Student: How does a small helical protein grip a surface where aromatic and aliphatic side chains, many on loops, lie among polar and charged ones? That is the problem posed by this site on alkylmercury lyase from Actinomycetota.

The target sequence is: MNEIDSEVRVEIYRHFVDAGVAPTYLDIAQAVHVDPADALAAFRRLADDHVIVLAPGSTYIWMANPFSAMPTDFTVRAGGRQWWGNCIWDALGIVALLGEDAEVSTSCPDCGESLTVSVVDGRVGHDHRVVHYSIPAARWWDDIGAT

The starting minibinder, 94 residues long, is: NEEIKAELEELVERVIRRLERIFRRRDSDRSPREVARAALAALVNFIRELERRFGVDIEEVDKEDDELSRLIREAIEAITRAYADLQREFVRSQ

This is the structural model for those sequences.
């Protein structure tokens, strides 16, 4: 990964943290002081390397693991701001990346049940509920409950 | 030329209006996720329409230095700014 791709990658993540949304290639070009074409080429190389996901045939970020560019059922809240992951593991990864206490909320679109967990000092709190997802509930609790 | 530029400006204006309707519509049936997916679909469709209408490959447009490629890049930049502004507005309202 070349130096411009590394700078672009770092700035993509900084933008998600600070703004709560995915940057466009124009946001990145301004922030890292390169031409828009160079920022877009970096996006395409990062997508080819599976660092980010662009919407098919486009220039727009869909995902940059652990962040989703769009609202999802997995919300992280901290410091009056919010972010979204594509699954519970992404949401916990966002908390780890933030390095601060946070609340993770989920909802099941099929059954309507929700789960809210607090993460304090890197540990998941006691307020858990089992919900029905496409992911087996036993796997969920085994991984979350280990702390 | 001016005909191509006018066609691109009309397309850009139409796509921006579509994005505005998606982000600002107070439809009771659409969740934030559905709004976000619709907006992204509109962006993908815009790119495909550019490629079809003008016989171009967007990845090649990024590399070319001719007038058509420059006009197409300007159109994409205009749409990208509008999308970024609307997305930020929408997320803040959630």
């Amino acid at each position: 990964m070349n130096e411009i791709d590394s700078e672009v990658r770092v700035e993509i993540y900084r933008h998600f943290v600070d703004a709560g949304v995915a940057p466009t290639y124009l946001d990145i070009a301004q922030a890292v002081h390169v031409d828009p074409a160079d920022a877009l080429a970096a996006f395409r190389r990062l997508a080819d390397d599976h660092v980010i996901v662009l919407a098919p045939g486009s220039t727009y970020i869909w995902m940059a693991n652990p962040f989703s560019a769009m609202p999802t059922d997995f919300t992280v809240r901290a410091g009056g701001r919010q972010w979204w992951g594509n699954c519970i593991w992404d949401a916990l990864g966002i908390v780890a990346l933030l390095g601060e206490d946070a609340e993770v909320s989920t909802s099941c679109p099929d059954c309507g049940e929700s789960l809210t967990v607090s993460v304090v000092d890197g540990r998941v709190g006691h307020d858990h509920r089992v919900v029905h997802y496409s992911i087996p509930a036993a796997r969920w609790w085994d991984d979350i409950g280990a702390t | 030329n001016e005909e191509i530029k006018a066609e691109l400006e009309e397309l850009v204006e139409r796509v921006i209006r579509r994005l505005e309707r998606i982000f600002r519509r107070r439809d009771s049936d659409r969740s934030p996720r559905e709004v976000a997916r619709a907006a992204l679909a509109a962006l993908v469709n815009f790119i495909r329409e550019l490629e079809r209408r003008f016989g171009v490959d967007i990845e090649e447009v990024d590399k070319e230095d001719d007038e058509l490629s420059r006009l197409i890049r300007e159109a994409i930049e205009a749409i990208t700014r509008a999308y970024a502004d609307l997305q930020r507005e929408f997320v803040r309202s959630q």

Tutor: Every structure and binding outcome here is computed, not measured. We compare each step with the template, meaning the best design so far.

Student: How would you describe the impact of T80M+Q87W on binding?

Tutor: Strongly negative, the predictions say. In helix 4, binder Thr80 nestles among target Thr24, Tyr25, Leu26 and Tyr60, hydrogen-bonding to the last, while binder Gln87 meets target Val21 and bonds to the Ala69 backbone. The variant cannot be placed reliably. Added bulk and lost hydrogen bonds are plausible causes, but neither substitution can be singled out.

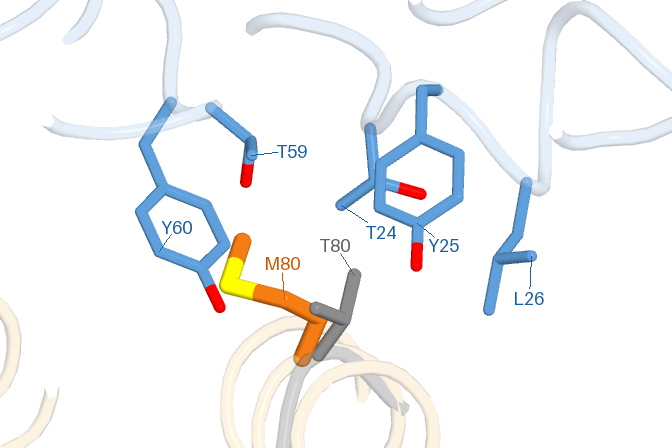
T80M is overlaid on the earlier pose, with the old side chain gray, the new one orange, and target residues including Thr24, Tyr25, Leu26 and Tyr60 blue. These views use one predicted model apiece and draw its polar contacts as dashes; the text goes by what most predictions agree on, which may be fewer bonds.

Student: What is the expected outcome of A36F+D62I relative to the template?

Tutor: Likely much improved, and it becomes the template. In helix 2, binder Ala36 reaches only target Met70, whereas Phe36 extends to Pro71 and Trp84 too. In helix 3, binder Ile62 gives up aspartate's salt bridge to target Arg44 and lies against target Leu40 and Ala41. Both plausibly bury more nonpolar surface, though their contributions cannot be separated.

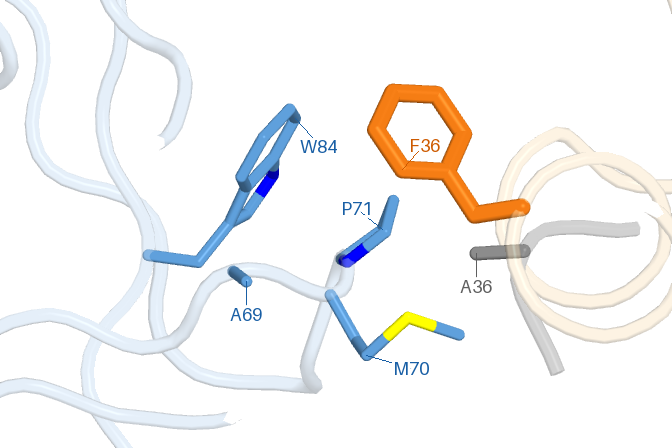
A36F is shown with target Ala69, Met70, Pro71 and Trp84.

Student: How would R33F+R81E change the interaction?

Tutor: It is predicted to weaken it. Binder Arg33 forms a salt bridge with target Asp73 and a hydrogen bond to the Pro71 backbone; phenylalanine can do neither and leans on target Met70. At binder position 81, glutamate nearly loses arginine's contact with target Leu26. Either loss could matter.

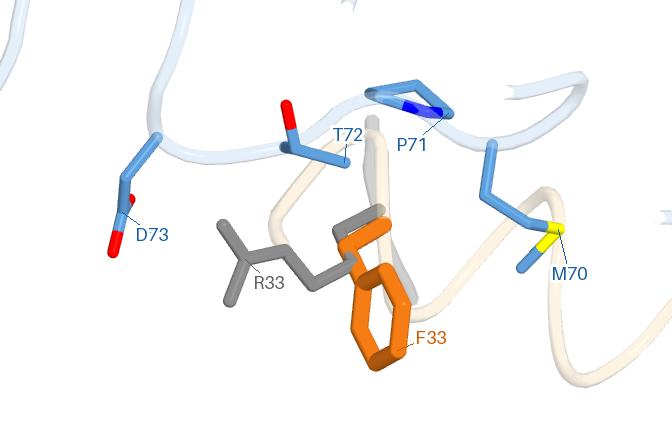
R33F is shown with target Met70, Pro71, Thr72 and Asp73.

Student: What impact does I76L have?

Tutor: Positive, most likely, and it is carried forward. Both side chains rest against target Tyr25 from helix 4, so the contacts don't explain the gain. Perhaps leucine's branching suits the helix or the ring better.

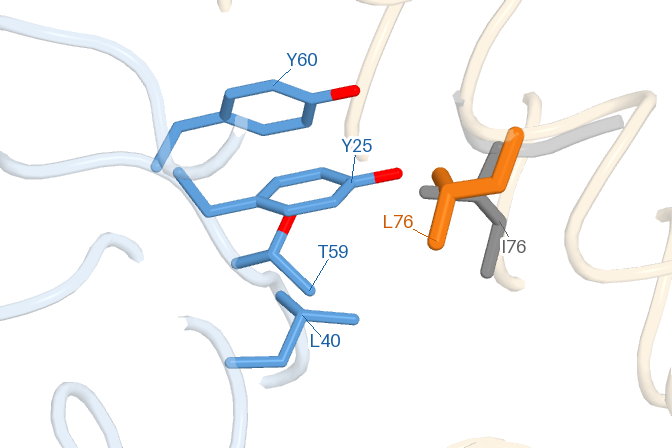
I76L is shown with target Tyr25, Leu40, Thr59 and Tyr60.

Student: What should we expect from I47E?

Tutor: Binding is likely much impaired. Binder Ile47, in helix 2, lies against target Ser58. Glutamate instead hydrogen-bonds to target Thr59 and meets Tyr60, while binder Leu76 and Thr80 lose their packing with target Tyr25 and Tyr60, respectively. The new bond may not repay the cost of partly burying a charge.

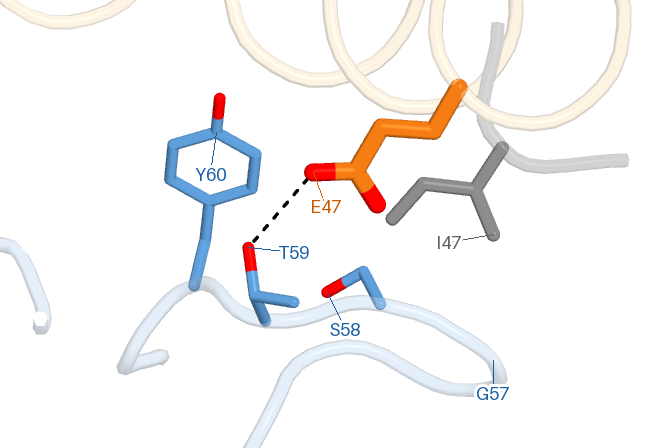
I47E appears beside target Gly57, Ser58, Thr59 and Tyr60.

Student: How would I62M+I79M alter the interaction?

Tutor: It likely wouldn't, so the template stays. Methionine at binder position 62 covers target Ala37 and Leu40 just as isoleucine does, and binder position 79, in helix 4, only grazes target Tyr60 either way.

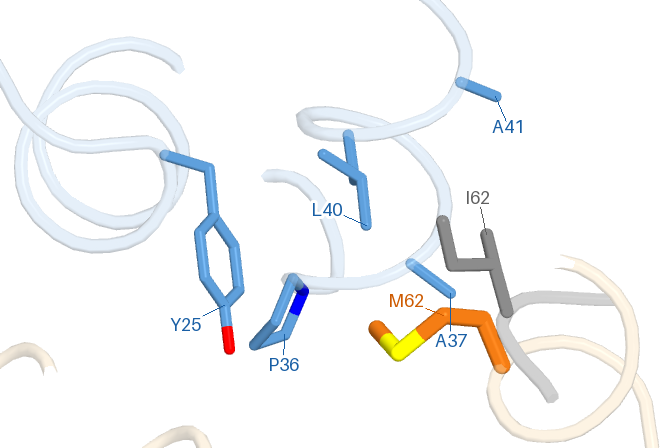
I62M appears among target Tyr25, Pro36, Ala37, Leu40 and Ala41.

Student: How would you describe the effect of L40Y+T80Y?

Tutor: Strongly negative, by prediction. Binder Tyr40, in helix 2, keeps leucine's contacts with target Tyr60 and Trp62, loses Ala55 and bonds to the Ile61 backbone. Binder Tyr80 loses target Leu26 and the hydrogen bond to Tyr60. The whole binder shifts, shedding contacts elsewhere, which suggests that there is too little room for one or both rings.

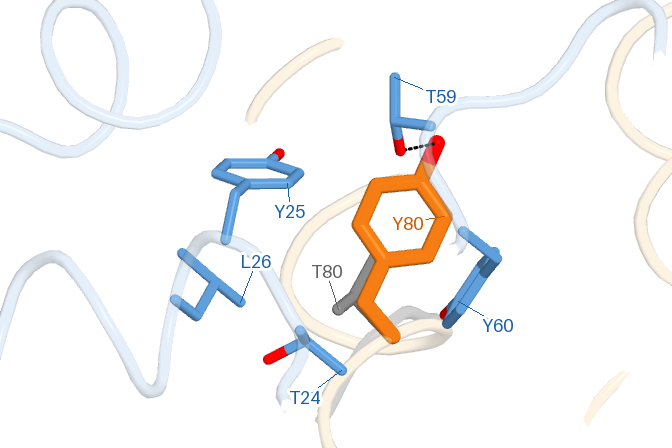
T80Y is shown with target Thr24, Tyr25, Leu26 and Tyr60.

Student: What is the expected outcome of R73Y?

Tutor: Likely far worse than the template. Binder Arg73, in helix 4, only skims target Tyr25 and Ala37, yet with tyrosine no dependable arrangement emerges. Such faint contacts don't explain so large a loss.

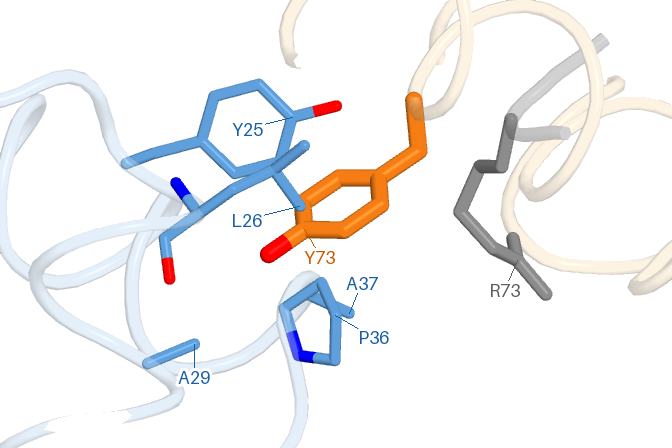
R73Y is overlaid on the earlier pose near target Tyr25, Leu26, Pro36 and Ala37.

Student: How would I62L change the interaction?

Tutor: Hardly at all, in the predictions, so isoleucine stays. Binder Leu62 lets go of target Ala37 but still meets target Leu40, which seems to be enough.

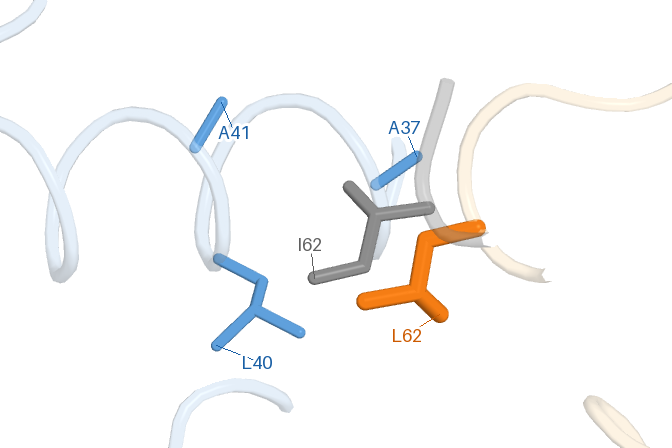
I62L is shown with target Ala37, Leu40 and Ala41.

Student: And the impact of F36L?

Tutor: Negative, most likely. Binder Leu36 still reaches target Pro71 and Trp84 but loses Met70, and binder Arg33 loses its bond to the target Pro71 backbone. This step isolates position 36, suggesting that a broad aromatic face covers this nonpolar patch better than a smaller, branched side chain.

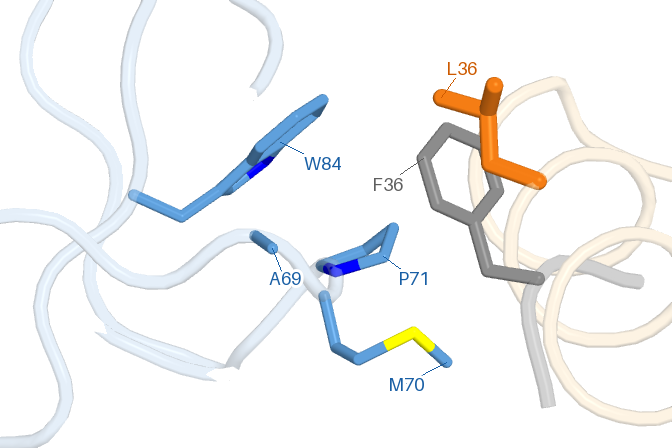
F36L appears beside target Ala69, Met70, Pro71 and Trp84.

Student: How is R33L+L40P expected to compare with the template?

Tutor: Likely comparable, and it is not kept. Binder Leu33 swaps arginine's hydrogen bond to target Pro71 for nonpolar contact. Binder Pro40 keeps target Tyr60 and exchanges Ala55 and Trp62 for Met70. Elsewhere, binder Thr80 loses its hydrogen bond while Arg88 gains a salt bridge to target Asp27. Proline usually strains a helix, so gains may be offsetting losses.

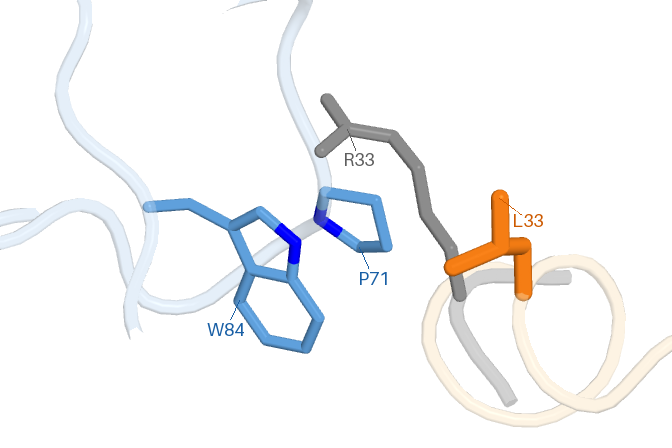
R33L is shown near target Pro71 and Trp84, with the old binder overlaid on the new pose.

Student: What would A42V+V44T do to the interaction?

Tutor: Likely nothing much, so the template stands. In helix 2, binder position 42 has no lasting contact with the target as either residue. Valine and the similarly shaped threonine at position 44 both just brush target Ala55, Pro56 and Ser58.

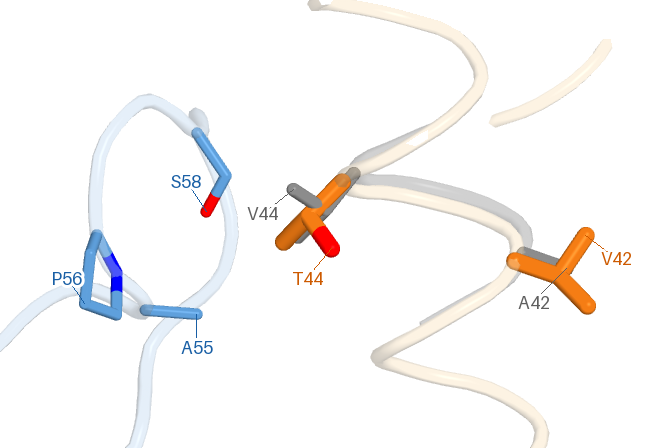
A42V+V44T is shown with target Ala55, Pro56 and Ser58.

Student: How would you describe the impact of P32K+L43A?

Tutor: Positive, most likely, and this becomes the template. Binder position 32 still touches target Pro71, and position 43 still touches target Tyr60. Around them, binder Leu40 trades target Ala55 for Met70, binder Val44 settles against target Ser58, and binder Arg88 pairs with target Asp27, although binder Thr80 parts from target Tyr60. Removing proline or trimming leucine may let helix 2 seat better; the credit belongs to the pair.

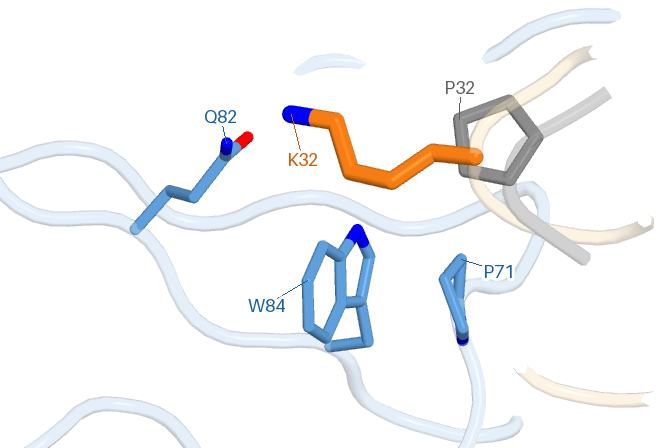
P32K appears beside target Pro71, Gln82 and Trp84.

Student: What outcome is expected for R33A+V44R?

Tutor: Likely comparable, so neither is adopted. In this template binder Arg33 only skirts target Pro71 and Asp73, so alanine may have little to lose. Binder Arg44 extends valine's contact with target Ser58 to Ala55 and Pro56, bonding to the latter's backbone, without a net gain for the pair.

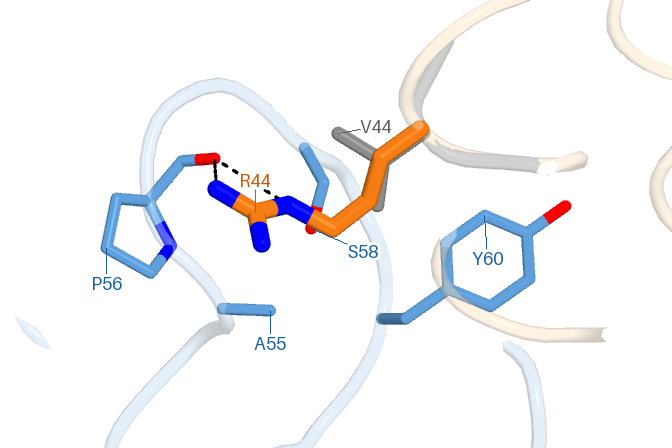
V44R is shown with target Ala55, Pro56, Ser58 and Tyr60.

Student: How would I79L+R88K change the interaction?

Tutor: It likely wouldn't, and the template stays. Binder position 79 remains at the fringe of target Tyr60. Binder Lys88 preserves the positive charge and the salt bridge to target Asp27, adding a hydrogen bond to His15 with no evident benefit.

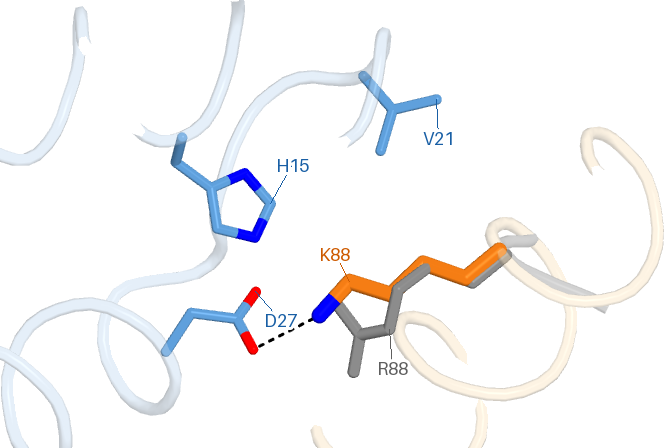
R88K is shown with target His15, Val21 and Asp27.

Student: What impact does I62Y have?

Tutor: Negligible, most likely, so it is not retained. Binder Tyr62 keeps target Ala37 and Leu40, reaches Pro36, and both touches and hydrogen-bonds to Tyr25. The extra contacts bring no predicted advantage, perhaps because isoleucine already covers the surface that matters.

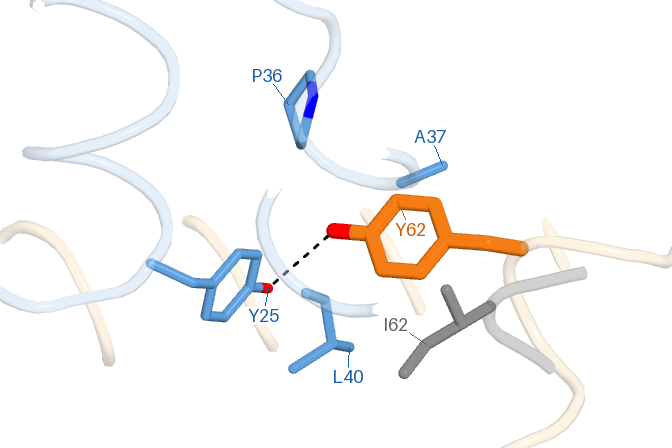
I62Y appears among target Tyr25, Pro36, Ala37 and Leu40.

Student: Which design comes out best overall?

Tutor: The one carrying P32K+A36F+L43A+D62I+I76L. It is predicted to bind far better than the start, with a confidently modelled interface.

Its sequence is: NEEIKAELEELVERVIRRLERIFRRRDSDRSKREVFRAALAAAVNFIRELERRFGVDIEEVIKEDDELSRLIREALEAITRAYADLQREFVRSQ

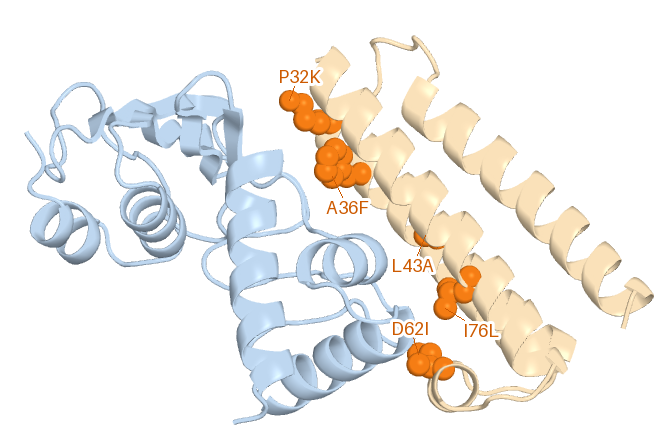
The final complex shows the target in pale blue and the binder in pale orange, with side chains that differ from the start as orange spheres.

Student: So what does this target want from a binder?

Tutor: The predictions favor nonpolar coverage accompanied by salt bridges. On helix 2, that means an aromatic Phe36 against target Val21, Met70, Pro71 and Trp84, and aliphatic binder Leu40, Ala43 and Ile47 around target Tyr60, with Ala43 favored alongside Lys32. On helix 3, position 62 covers target Leu40 about equally well with isoleucine, leucine, methionine or tyrosine. On helix 4, they favor leucine at 76 and retain a compact Thr80 against target Thr24, Tyr25 and Leu26. Binder Glu59 pairs with target Arg44, and a positive residue at binder position 88 pairs with target Asp27.

They disfavor glutamate at binder position 47, tyrosine at 73 and leucine in place of Phe36. Bulky residues at 80 and the R33F+R81E combination also look risky, though that evidence comes only from paired substitutions. An extra hydrogen bond alone is no reason to expect tighter binding.